# Fitting an antibody to a mixed surface on FliL

This site on the gammaproteobacterial flagellar protein FliL posed a problem of mixed chemistry. It combined a helix bearing both acidic and basic side chains, strands where apolar and polar residues sat side by side, and a loop with a run of lysines. An antibody Fv had to cover the greasy parts without leaving buried polar groups unpaired.

Target sequence: MKIPFILLLALLSTTSVKAADYAYFGFEPSIVTNYVAVKKKMGYVRLTVELMIEDSSNYDVVEHHSPLLRDAIIDIIGQQPEAKVRSINGRHEIQRLCEERVKQLLEQETGKPLIKKLLFTQWLDN

Starting Fv: VH: QVQLVQSGAEVKKPGSSVKVSCKASGYTFTGFQMHWVRQAPGQGLEWIGYINPLTGYTEYNQKFKDKATITADESTNTAYMELSSLRSEDTAVYYCARYNIYFGYWGQGTLVTVSS VL: DIQMTQSPSTLSASVGDRVTITCSASSSVEFLHWYQQKPGKAPKLLIYTAEVLKSGVPARFSGSGSGTEFTLTISSLQPDDFATYYCHQTDDLPLTFGQGTKVEVK

Predicted structure:
């Protein structure tokens, strides 16, 4: 009794490894917010923020919550002192704070953090 | 939760003064300017001025520079606006609002009525 | 001073209508915002920097425009949307509002 080798090939062809792929969500338009300035004129910063989404199928869910996420990023940066906003190390700290908060909010809304990373791709302070 | 809670309604005679308070909670008080906006009965919104609560720096609409005095008390997270030499045209609802490029949070408003 | 002029001043509409309100600035502005106000209530932010929807605001609200001409659109008017709407610029002092647009039942 011969088992057809075509059947064995069909079994091999049904095994696929789903590669993880990332998607990027960018906030549009760019984010503008104040920061704590020691001078009489209010300071503001313009930045471009991107979210690296762990699984590309979650793009629409992240986009759906984007007003909540944008508001949270603005609230964090708006409370930062000028010295932190204007330093490279300070901006790294702000990025960590925003990333942690975005993950927390997405976890609260969807049950998972959904993103791997939050990136600042432009930062223009006045 | 960000909240701005204003003092209650006031009825005043012409020539007197009034001090309206705006108590902030749920955020770092010194991190944002506090602005004041008025709305006369049946009218639109009119910007009065602001304070930077960290430094005490103020700016005023020219229309109100001799009418309004804006102050802040960091120890109580409270901003104040005093209106002097009240006249009947000062009758309005007065709002405080937290500034971050826009007014995202507003107090509930304080009605000041000036009548003889 | 930057003057903000809204059109129309009053708009009669029915539930389900597409509503469009315009705001013209006397000089170019970047920071243009829209507020909704109901009688006896404080204004509520809807849209900031021309097109960004504030968190918790229904998706039927949208904003567009740049330079001196801006538009607030309600895609399908709901009973909760009968209110007065204000545009507001924060580019330059004094901060100025449009005169308001009252959206009322037809």
């Amino acid at each position: 009794m011969k088992i057809p080798f075509i059947l064995l090939l069909a079994l091999l062809s049904t095994t696929s490894v789903k590669a993880a792929d990332y998607a990027y969500f960018g906030f549009e338009p760019s984010i503008v917010t104040n920061y704590v300035a020691v001078k009489k004129k209010m300071g503001y910063v313009r930045l471009t923020v991107e979210l690296m989404i762990e699984d590309s199928s979650n793009y629409d869910v992240v986009e759906h919550h984007s007003p909540l996420l944008r508001d949270a990023i603005i609230d964090i940066i708006g409370q930062q002192p000028e010295a932190k906003v204007r330093s490279i190390n300070g901006r790294h700290e702000i990025q960590r704070l925003c990333e942690e908060r975005v993950k927390q909010l997405l976890e609260q809304e969807t049950g998972k953090p959904l993103i791997k990373k939050l990136l600042f791709t432009q930062w223009l302070d006045n | 939760q960000v909240q701005l809670v204003q003092s209650g309604a006031e009825v005043k005679k012409p020539g007197s003064s009034v001090k309206v308070s705006c108590k902030a909670s749920g955020y770092t008080f010194t991190g944002f300017q506090m602005h004041w906006v008025r709305q006369a009965p049946g009218q639109g919104l009119e910007w009065i001025g602001y304070i930077n609560p960290l430094t005490g720096y103020t700016e005023y609409n020219q229309k109100f520079k001799d009418k309004a005095t804006i102050t802040a008390d960091e120890s109580t997270n409270t901003a104040y606006m005093e209106l002097s030499s009240l006249r009947s045209e000062d009758t309005a609802v007065y709002y405080c609002a937290r500034y971050n490029i826009y007014f995202g949070y507003w107090g509930q408003g304080t009605l000041v009525t000036v009548s003889s | 001073d930057i003057q903000m002029t809204q059109s129309p001043s009053t708009l009669s509409a029915s539930v389900g209508d597409r509503v469009t309100i315009t705001c013209s600035a006397s000089s170019s502005v970047e920071f243009l915002h829209w507020y909704q106000q109901k009688p006896g209530k404080a204004p509520k932010l809807l849209i900031y920097t021309a097109e960004v929807l504030k968190s918790g605001v229904p998706a039927r609200f949208s904003g567009s425009g740049s330079g001196t001409e801006f538009t607030l659109t309600i895609s399908s008017l709901q009973p909760d949307d009968f209110a007065t709407y204000y545009c507001h610029q924060t580019d330059d002092l004094p901060l100025t509002f449009g005169q308001g647009t009252k959206v009322e039942v037809k």

All structures and outcomes here reflect a computer model's reading of the interface, and none was measured at the bench. Numbering runs sequentially along each chain, and residues without a heavy-chain or light-chain label belong to FliL. In each round a script made one or more swaps in the best design so far, called the reference.

## 1. Heavy-chain Gly31→Asn

Swapping heavy-chain Gly31→Asn in CDR-H1 gave a design that ranked lower than the starting reference. The glycine had only grazed Asn34, Val36 and Gly78, whereas the asparagine lay against Gln79 and hydrogen-bonded to its backbone. However, heavy-chain Thr28 lost its own bond to Gln79, and heavy-chain Thr55 came off Val38. In this setting, the new contacts apparently did not repay the old ones.

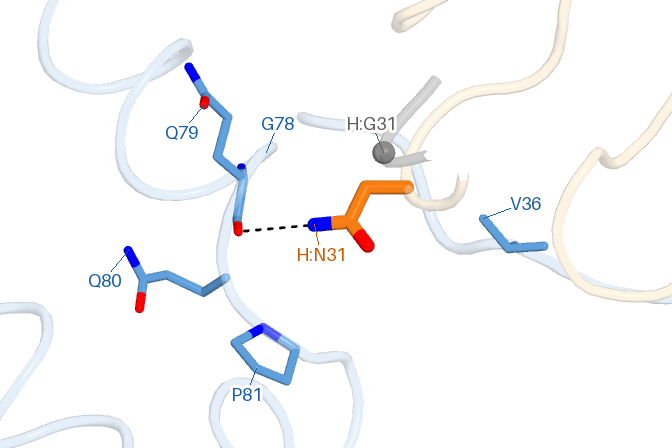
Heavy-chain Gly31→Asn near Val36, Gly78 and Gln79, with the old side chain gray, the new one orange and target residues blue. Each close-up shows one of several predicted models, with close polar atoms joined by dashes; the text counts only contacts that most of the models share.

## 2. Light-chain Tyr48→Glu

The framework swap light-chain Tyr48→Glu underperformed in silico. The tyrosine had rested on Arg70 and Ile74 of the helix while hydrogen-bonding to Asp71. Glutamate replaced all this with a salt bridge to Arg70, and light-chain Lys54 and Ser55 each lost part of their hold on Asp71. A carboxylate covers isoleucine poorly and may also have been unwelcome so near an aspartate.

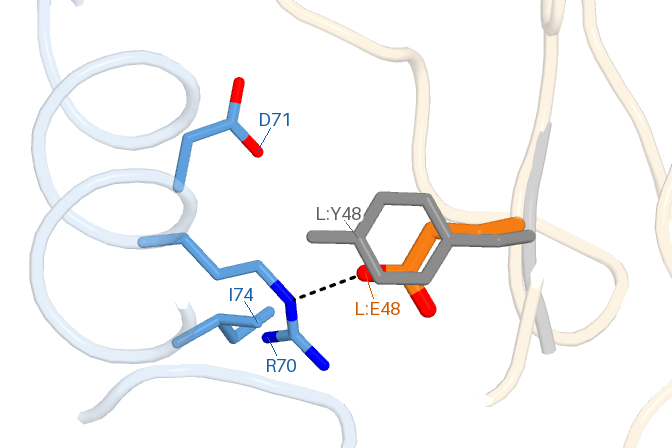
Light-chain Tyr48→Glu beside Arg70, Asp71 and Ile74.

## 3. Light-chain Phe31→Trp and Lys54→Asn

With light-chain Phe31→Trp in CDR-L1 and Lys54→Asn in CDR-L2, the design ranked far lower. Tryptophan sat on Val32 and Tyr44, as phenylalanine had. The shorter, neutral asparagine gave up the lysine's packing and salt bridge with Asp71, and the backbone bond from light-chain Ser55 to that aspartate went too. Losing Asp71 seemed the likelier cause, although the larger ring could not be cleared of blame.

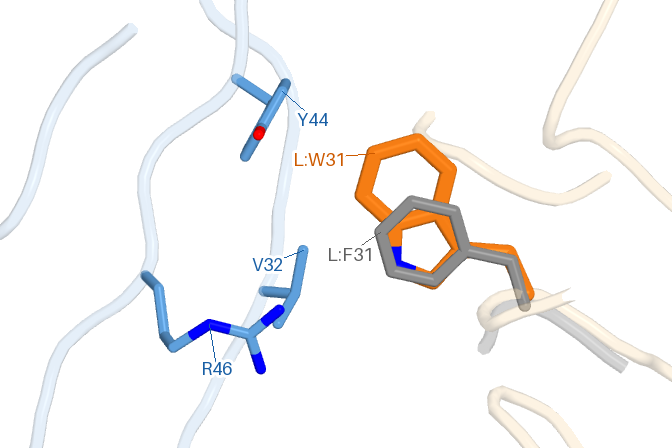
Light-chain Phe31→Trp with Val32, Tyr44 and Arg46.

## 4. Heavy-chain Phe32→Thr, Leu54→Thr and Ile101→Asp

Heavy-chain Phe32→Thr, Leu54→Thr and Ile101→Asp, one in each heavy-chain CDR, together underperformed badly. No reliable binding arrangement emerged, so only the old contacts could be read. The phenylalanine had covered Gly78 and Gln79, the leucine had brushed Val36 and Val38, and the isoleucine had sat against Thr33 and Tyr44. Each swap removed apolar surface, and putting a charge against the strands was plausibly costly, but their effects could not be separated.

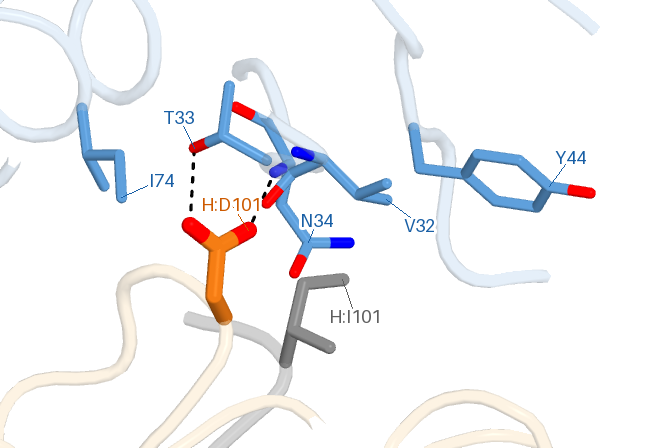
Heavy-chain Ile101→Asp among Val32, Thr33, Asn34, Tyr44 and Ile74.

## 5. Heavy-chain Ile101→Val, light-chain Tyr48→Trp and Ser55→Thr

Combining heavy-chain Ile101→Val with light-chain Tyr48→Trp and Ser55→Thr ranked far below the reference. Again the model could not place the Fv with confidence. The swaps looked conservative, but valine shortened the side chain facing Thr33 and Tyr44, tryptophan lacked the hydroxyl available to Asp71, and threonine added a branch where the CDR-L2 serine had fitted against Pro67 and Asp71. Any of these might have spoiled a close fit.

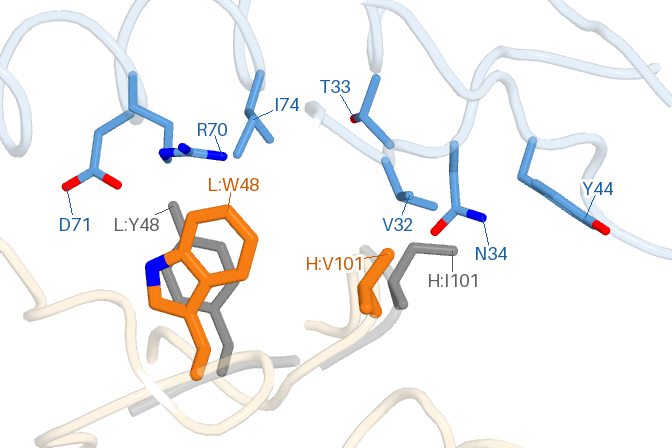
Heavy-chain Ile101→Val and light-chain Tyr48→Trp with Thr33, Tyr44, Arg70, Asp71 and Ile74.

## 6. Heavy-chain Asn100→Gln and Ile101→Ala, light-chain Tyr48→Gln

The CDR-H3 swaps heavy-chain Asn100→Gln and Ile101→Ala, made with light-chain Tyr48→Gln, underperformed by a wide margin. The asparagine had hydrogen-bonded to Thr33 and Asn34, including the latter's backbone, whereas the longer glutamine turned to Ile74 and Asp75 on the helix. Alanine kept Thr33 but lost Tyr44, and light-chain Gln48 only skimmed Arg70 and Ile74. Heavy-chain Glu59 gained a contact with Lys40, which was probably little compensation for loosening both the strand and helix contacts.

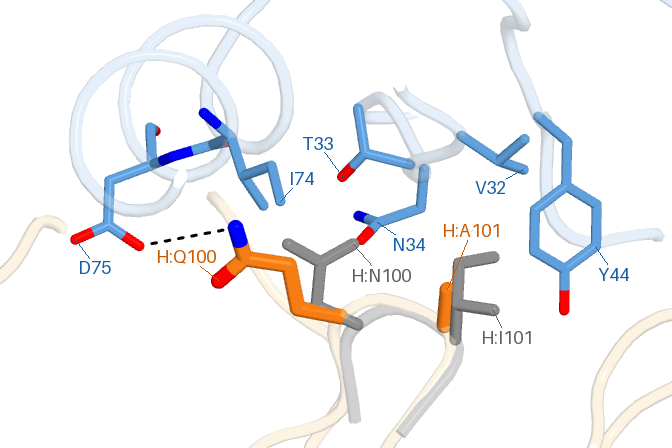
Heavy-chain Asn100→Gln and Ile101→Ala with Thr33, Asn34, Tyr44, Ile74 and Asp75.

## 7. Heavy-chain Tyr99→Phe and light-chain Leu93→Asp

Heavy-chain Tyr99→Phe in CDR-H3 and light-chain Leu93→Asp in CDR-L3 ranked higher, and the pair became part of the new reference. Phenylalanine lay on Met42 as tyrosine had, suggesting that the hydroxyl was dispensable against this apolar side chain. Neither leucine nor aspartate made a lasting contact from light-chain position 93. Heavy-chain Ile101 gained a backbone hydrogen bond to Asn34, but the contacts did not reveal which swap helped.

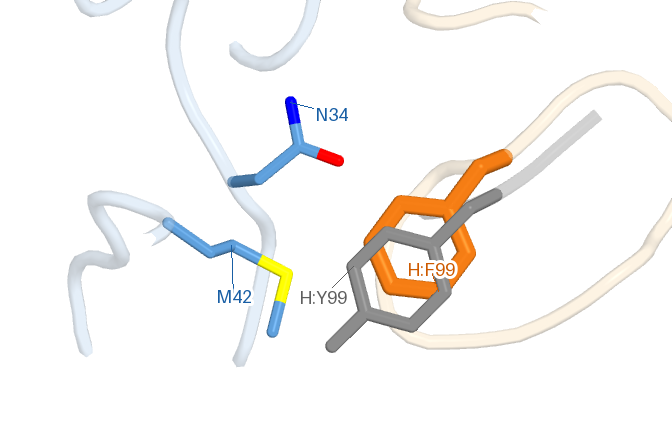
Heavy-chain Tyr99→Phe near Asn34 and Met42.

## 8. Heavy-chain Leu54→Phe and Arg98→Lys, light-chain Tyr48→Met

A design carrying heavy-chain Leu54→Phe and Arg98→Lys with light-chain Tyr48→Met ranked much lower. It yielded no trustworthy docking. The leucine had only grazed Val36, the CDR-H3 arginine had formed a salt bridge with Asp75, and the tyrosine had spanned Arg70, Asp71 and Ile74. Lysine kept the charge but altered its reach, while methionine offered neither ring nor hydroxyl. Losing the tyrosine was a reasonable suspect, though unproven here.

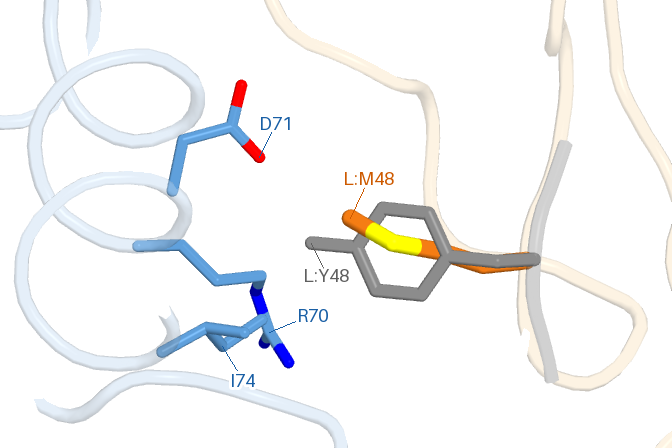
Light-chain Tyr48→Met facing Arg70, Asp71 and Ile74.

## 9. Heavy-chain Gln33→Met and Tyr57→Asp, light-chain Val52→Ala

Heavy-chain Gln33→Met in CDR-H1, heavy-chain Tyr57→Asp in CDR-H2 and light-chain Val52→Ala in CDR-L2 outperformed the reference in silico, and all were carried forward. The glutamine had no stable partner in the reference, but methionine reached Lys41 and Met42. Aspartate stayed against Lys40, and alanine kept the valine's contacts with Pro29 and Arg70.

Around the lysine loop, heavy-chain Tyr50 gained Lys41, heavy-chain Glu59 gained Lys40, and heavy-chain Asn52 moved its hydrogen bond from the backbone of Ala37 to that of Lys39. Heavy-chain Ile101 let go of Asn34. Fuller coverage of the loop may have explained the gain, since lysines offer apolar stems as well as charged tips, but no swap was tested alone.

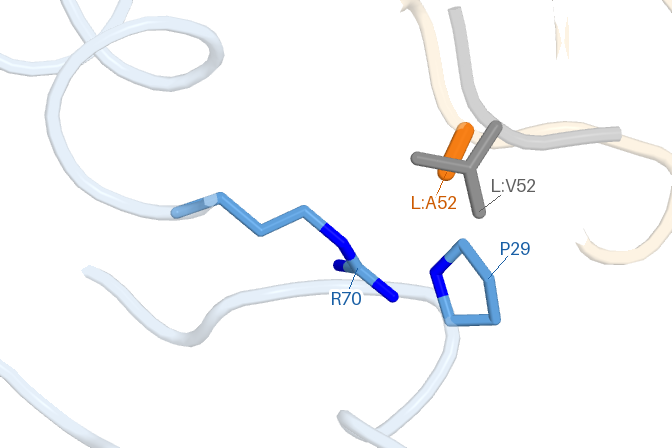
Light-chain Val52→Ala beside Pro29 and Arg70.

## 10. Heavy-chain Phe32→Thr and light-chain Thr49→Phe

Pairing heavy-chain Phe32→Thr with light-chain Thr49→Phe in CDR-L2 ranked lower. The heavy-chain ring had bridged Asn34, Gly78 and Gln79, while threonine scarcely reached Gly78. The new light-chain ring found Val32, where its predecessor had only brushed Pro29. Contacts also shifted along the loop, with heavy-chain Tyr50 leaving Lys41 and heavy-chain Asn52 returning to Ala37. The ring gained apparently did not make up for the ring lost.

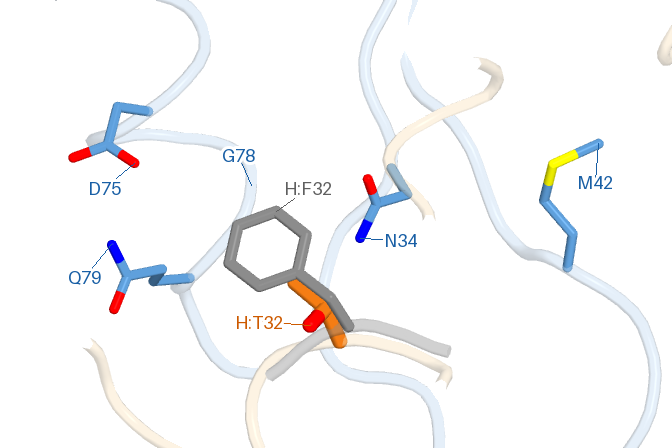
Heavy-chain Phe32→Thr near Asn34, Gly78 and Gln79.

## 11. Light-chain Tyr48→Val

On its own, light-chain Tyr48→Val underperformed severely. In this reference the tyrosine hydrogen-bonded to Arg70 and Asp71 and lay on Arg70 and Ile74. Valine held none of them, and light-chain Leu53 slipped off Pro67. Taken with the glutamate result, this suggested that neither charge nor a small apolar group could stand in for a long aromatic side chain with a polar tip.

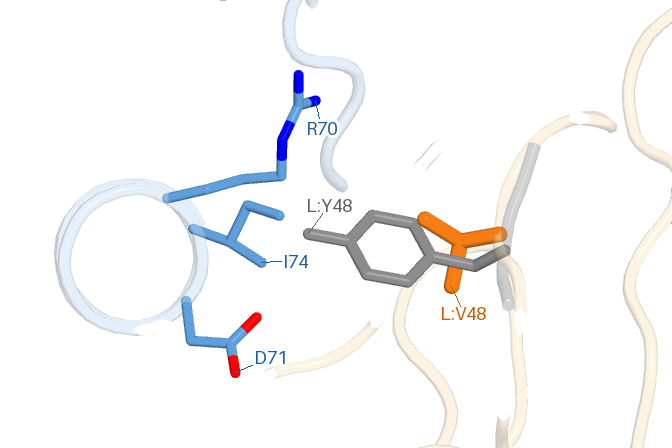
Light-chain Tyr48→Val opposite Arg70, Asp71 and Ile74.

## 12. Heavy-chain Thr30→Pro and Asp57→Leu

Heavy-chain Thr30→Pro in CDR-H1 and Asp57→Leu ranked about level with the reference, which was retained. Proline grazed Val36 and Met42 just as threonine had, and leucine took the aspartate's place against Lys40. That lysine lost heavy-chain Glu59 but gained heavy-chain Tyr50. Tyrosine, aspartate and leucine had now all packed there, suggesting that heavy-chain position 57 did not require a charge.

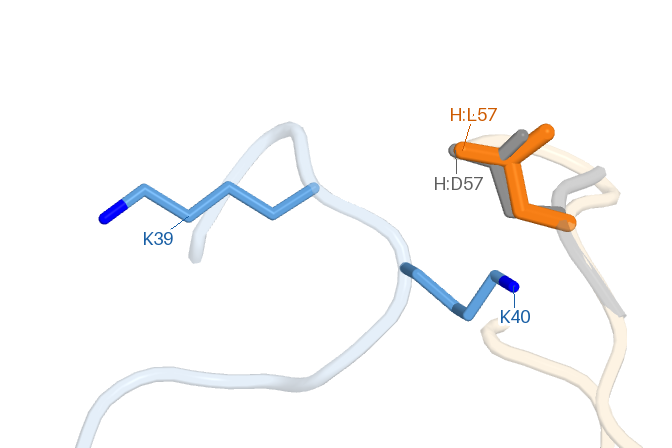
Heavy-chain Asp57→Leu beside Lys39 and Lys40.

## 13. Heavy-chain Gly31→Asn

Made in the current background, heavy-chain Gly31→Asn ranked higher and joined the reference. In place of glycine's glancing contacts, the residue bonded through its backbone to Asn34, packed against Val36 and Gln79, and hydrogen-bonded to Gln79. Heavy-chain Thr28 again lost Gln79, heavy-chain Arg98 lost its salt bridge to Asp75, and heavy-chain Asn100 no longer packed on Thr33.

The same swap had ranked lower in round 1, when it engaged only Gln79. The intervening changes may have positioned CDR-H1 so that it could reach the strand and loop as well as the helix.

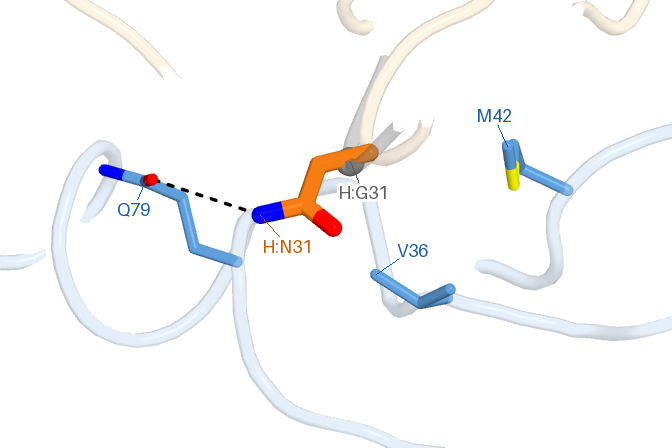
Heavy-chain Gly31→Asn with Val36, Met42 and Gln79.

## 14. Light-chain Asp93→Trp

Light-chain Asp93→Trp sent the design far lower in the ranking. The aspartate, without a partner when introduced, by now formed a salt bridge with Lys41. Tryptophan instead lay on Lys40 and Met42 and bonded to the Lys40 backbone. Heavy-chain Met33 also lost Lys41, and heavy-chain Asn31 and Phe32 lost Asn34, although heavy-chain Phe99 and Ile101 gained packing. The bulky ring probably disturbed the fit around the loop while depriving Lys41 of its countercharge.

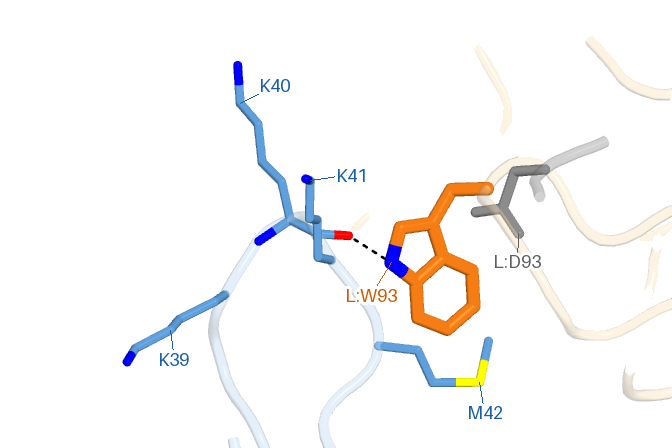
Light-chain Asp93→Trp beside Lys40, Lys41 and Met42.

## 15. Heavy-chain Thr30→Ile and light-chain Ala52→Val

Heavy-chain Thr30→Ile with the reversion light-chain Ala52→Val underperformed the reference. Local changes explained little: isoleucine only brushed Met42, and valine met Pro29 and Arg70 as alanine had. Elsewhere, some packing was gained on Thr33, Met42 and Tyr44, but heavy-chain Asn31 and Phe32 lost Asn34 and light-chain Tyr48 lost its hydrogen bond to Arg70. Either added bulk could have nudged the Fv away from these contacts.

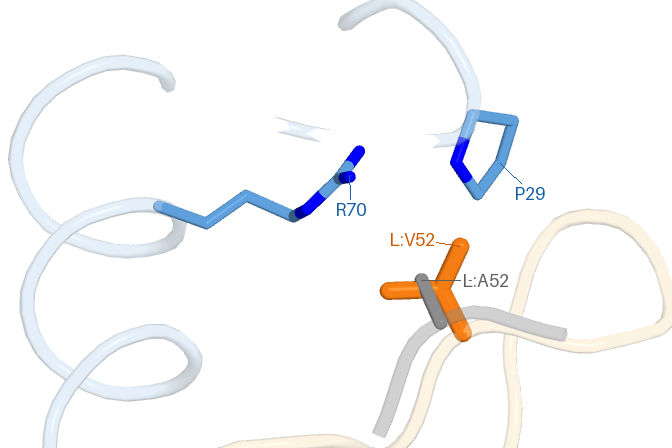
Light-chain Ala52→Val next to Pro29 and Arg70.

## The resulting design

The best design was the reference from round 13, which ranked far higher than the start and had a confidently predicted interface. It carried heavy-chain Gly31→Asn, Gln33→Met, Tyr57→Asp and Tyr99→Phe, with light-chain Val52→Ala and Leu93→Asp.

Final Fv: VH: QVQLVQSGAEVKKPGSSVKVSCKASGYTFTNFMMHWVRQAPGQGLEWIGYINPLTGDTEYNQKFKDKATITADESTNTAYMELSSLRSEDTAVYYCARFNIYFGYWGQGTLVTVSS VL: DIQMTQSPSTLSASVGDRVTITCSASSSVEFLHWYQQKPGKAPKLLIYTAEALKSGVPARFSGSGSGTEFTLTISSLQPDDFATYYCHQTDDDPLTFGQGTKVEVK

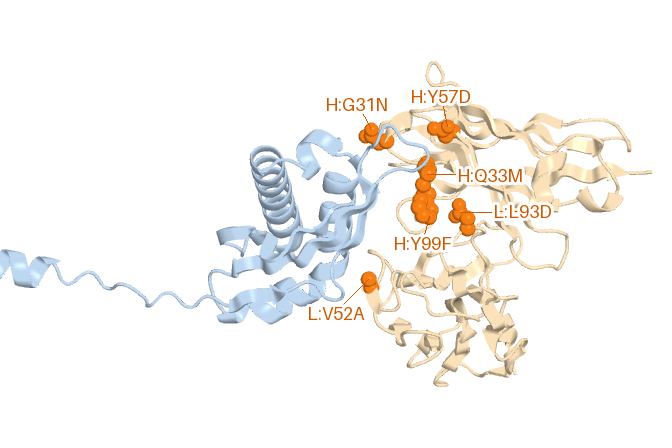
The final complex, with FliL pale blue, the Fv pale orange and side chains that differ from the start as orange spheres.

## What this target wants from a binder

On the helix, the predictions favored tyrosine at light-chain 48, with its ring over Arg70 and Ile74 and hydrogen bonds to Arg70 and Asp71. Every design that replaced it ranked lower. Light-chain Lys54 and Ser55 completed the hold on Asp71, and alanine sufficed at light-chain 52.

Along the strands, the favored designs kept a short amide at heavy-chain 100 for Thr33 and Asn34, a branched apolar side chain at heavy-chain 101 for Val32, Thr33 and Tyr44, and light-chain Phe31 on Val32, with light-chain Glu30 opposite Arg46. Heavy-chain Phe32 linked Asn34 to Gly78 and Gln79. Changes at these positions came only in combinations, so the evidence was less direct. Asparagine at heavy-chain 31 helped only in the later background.

At the lysine loop, the predictions favored heavy-chain Met33 and Tyr50 against Lys41, with carboxylates at light-chain 93 for Lys41 and heavy-chain 59 for Lys40. Heavy-chain 57 appeared tolerant. The changes to avoid were a bulky aromatic at light-chain 93, loss of the partners of Asp71, and probably any shrinking of heavy-chain Phe32 or Ile101.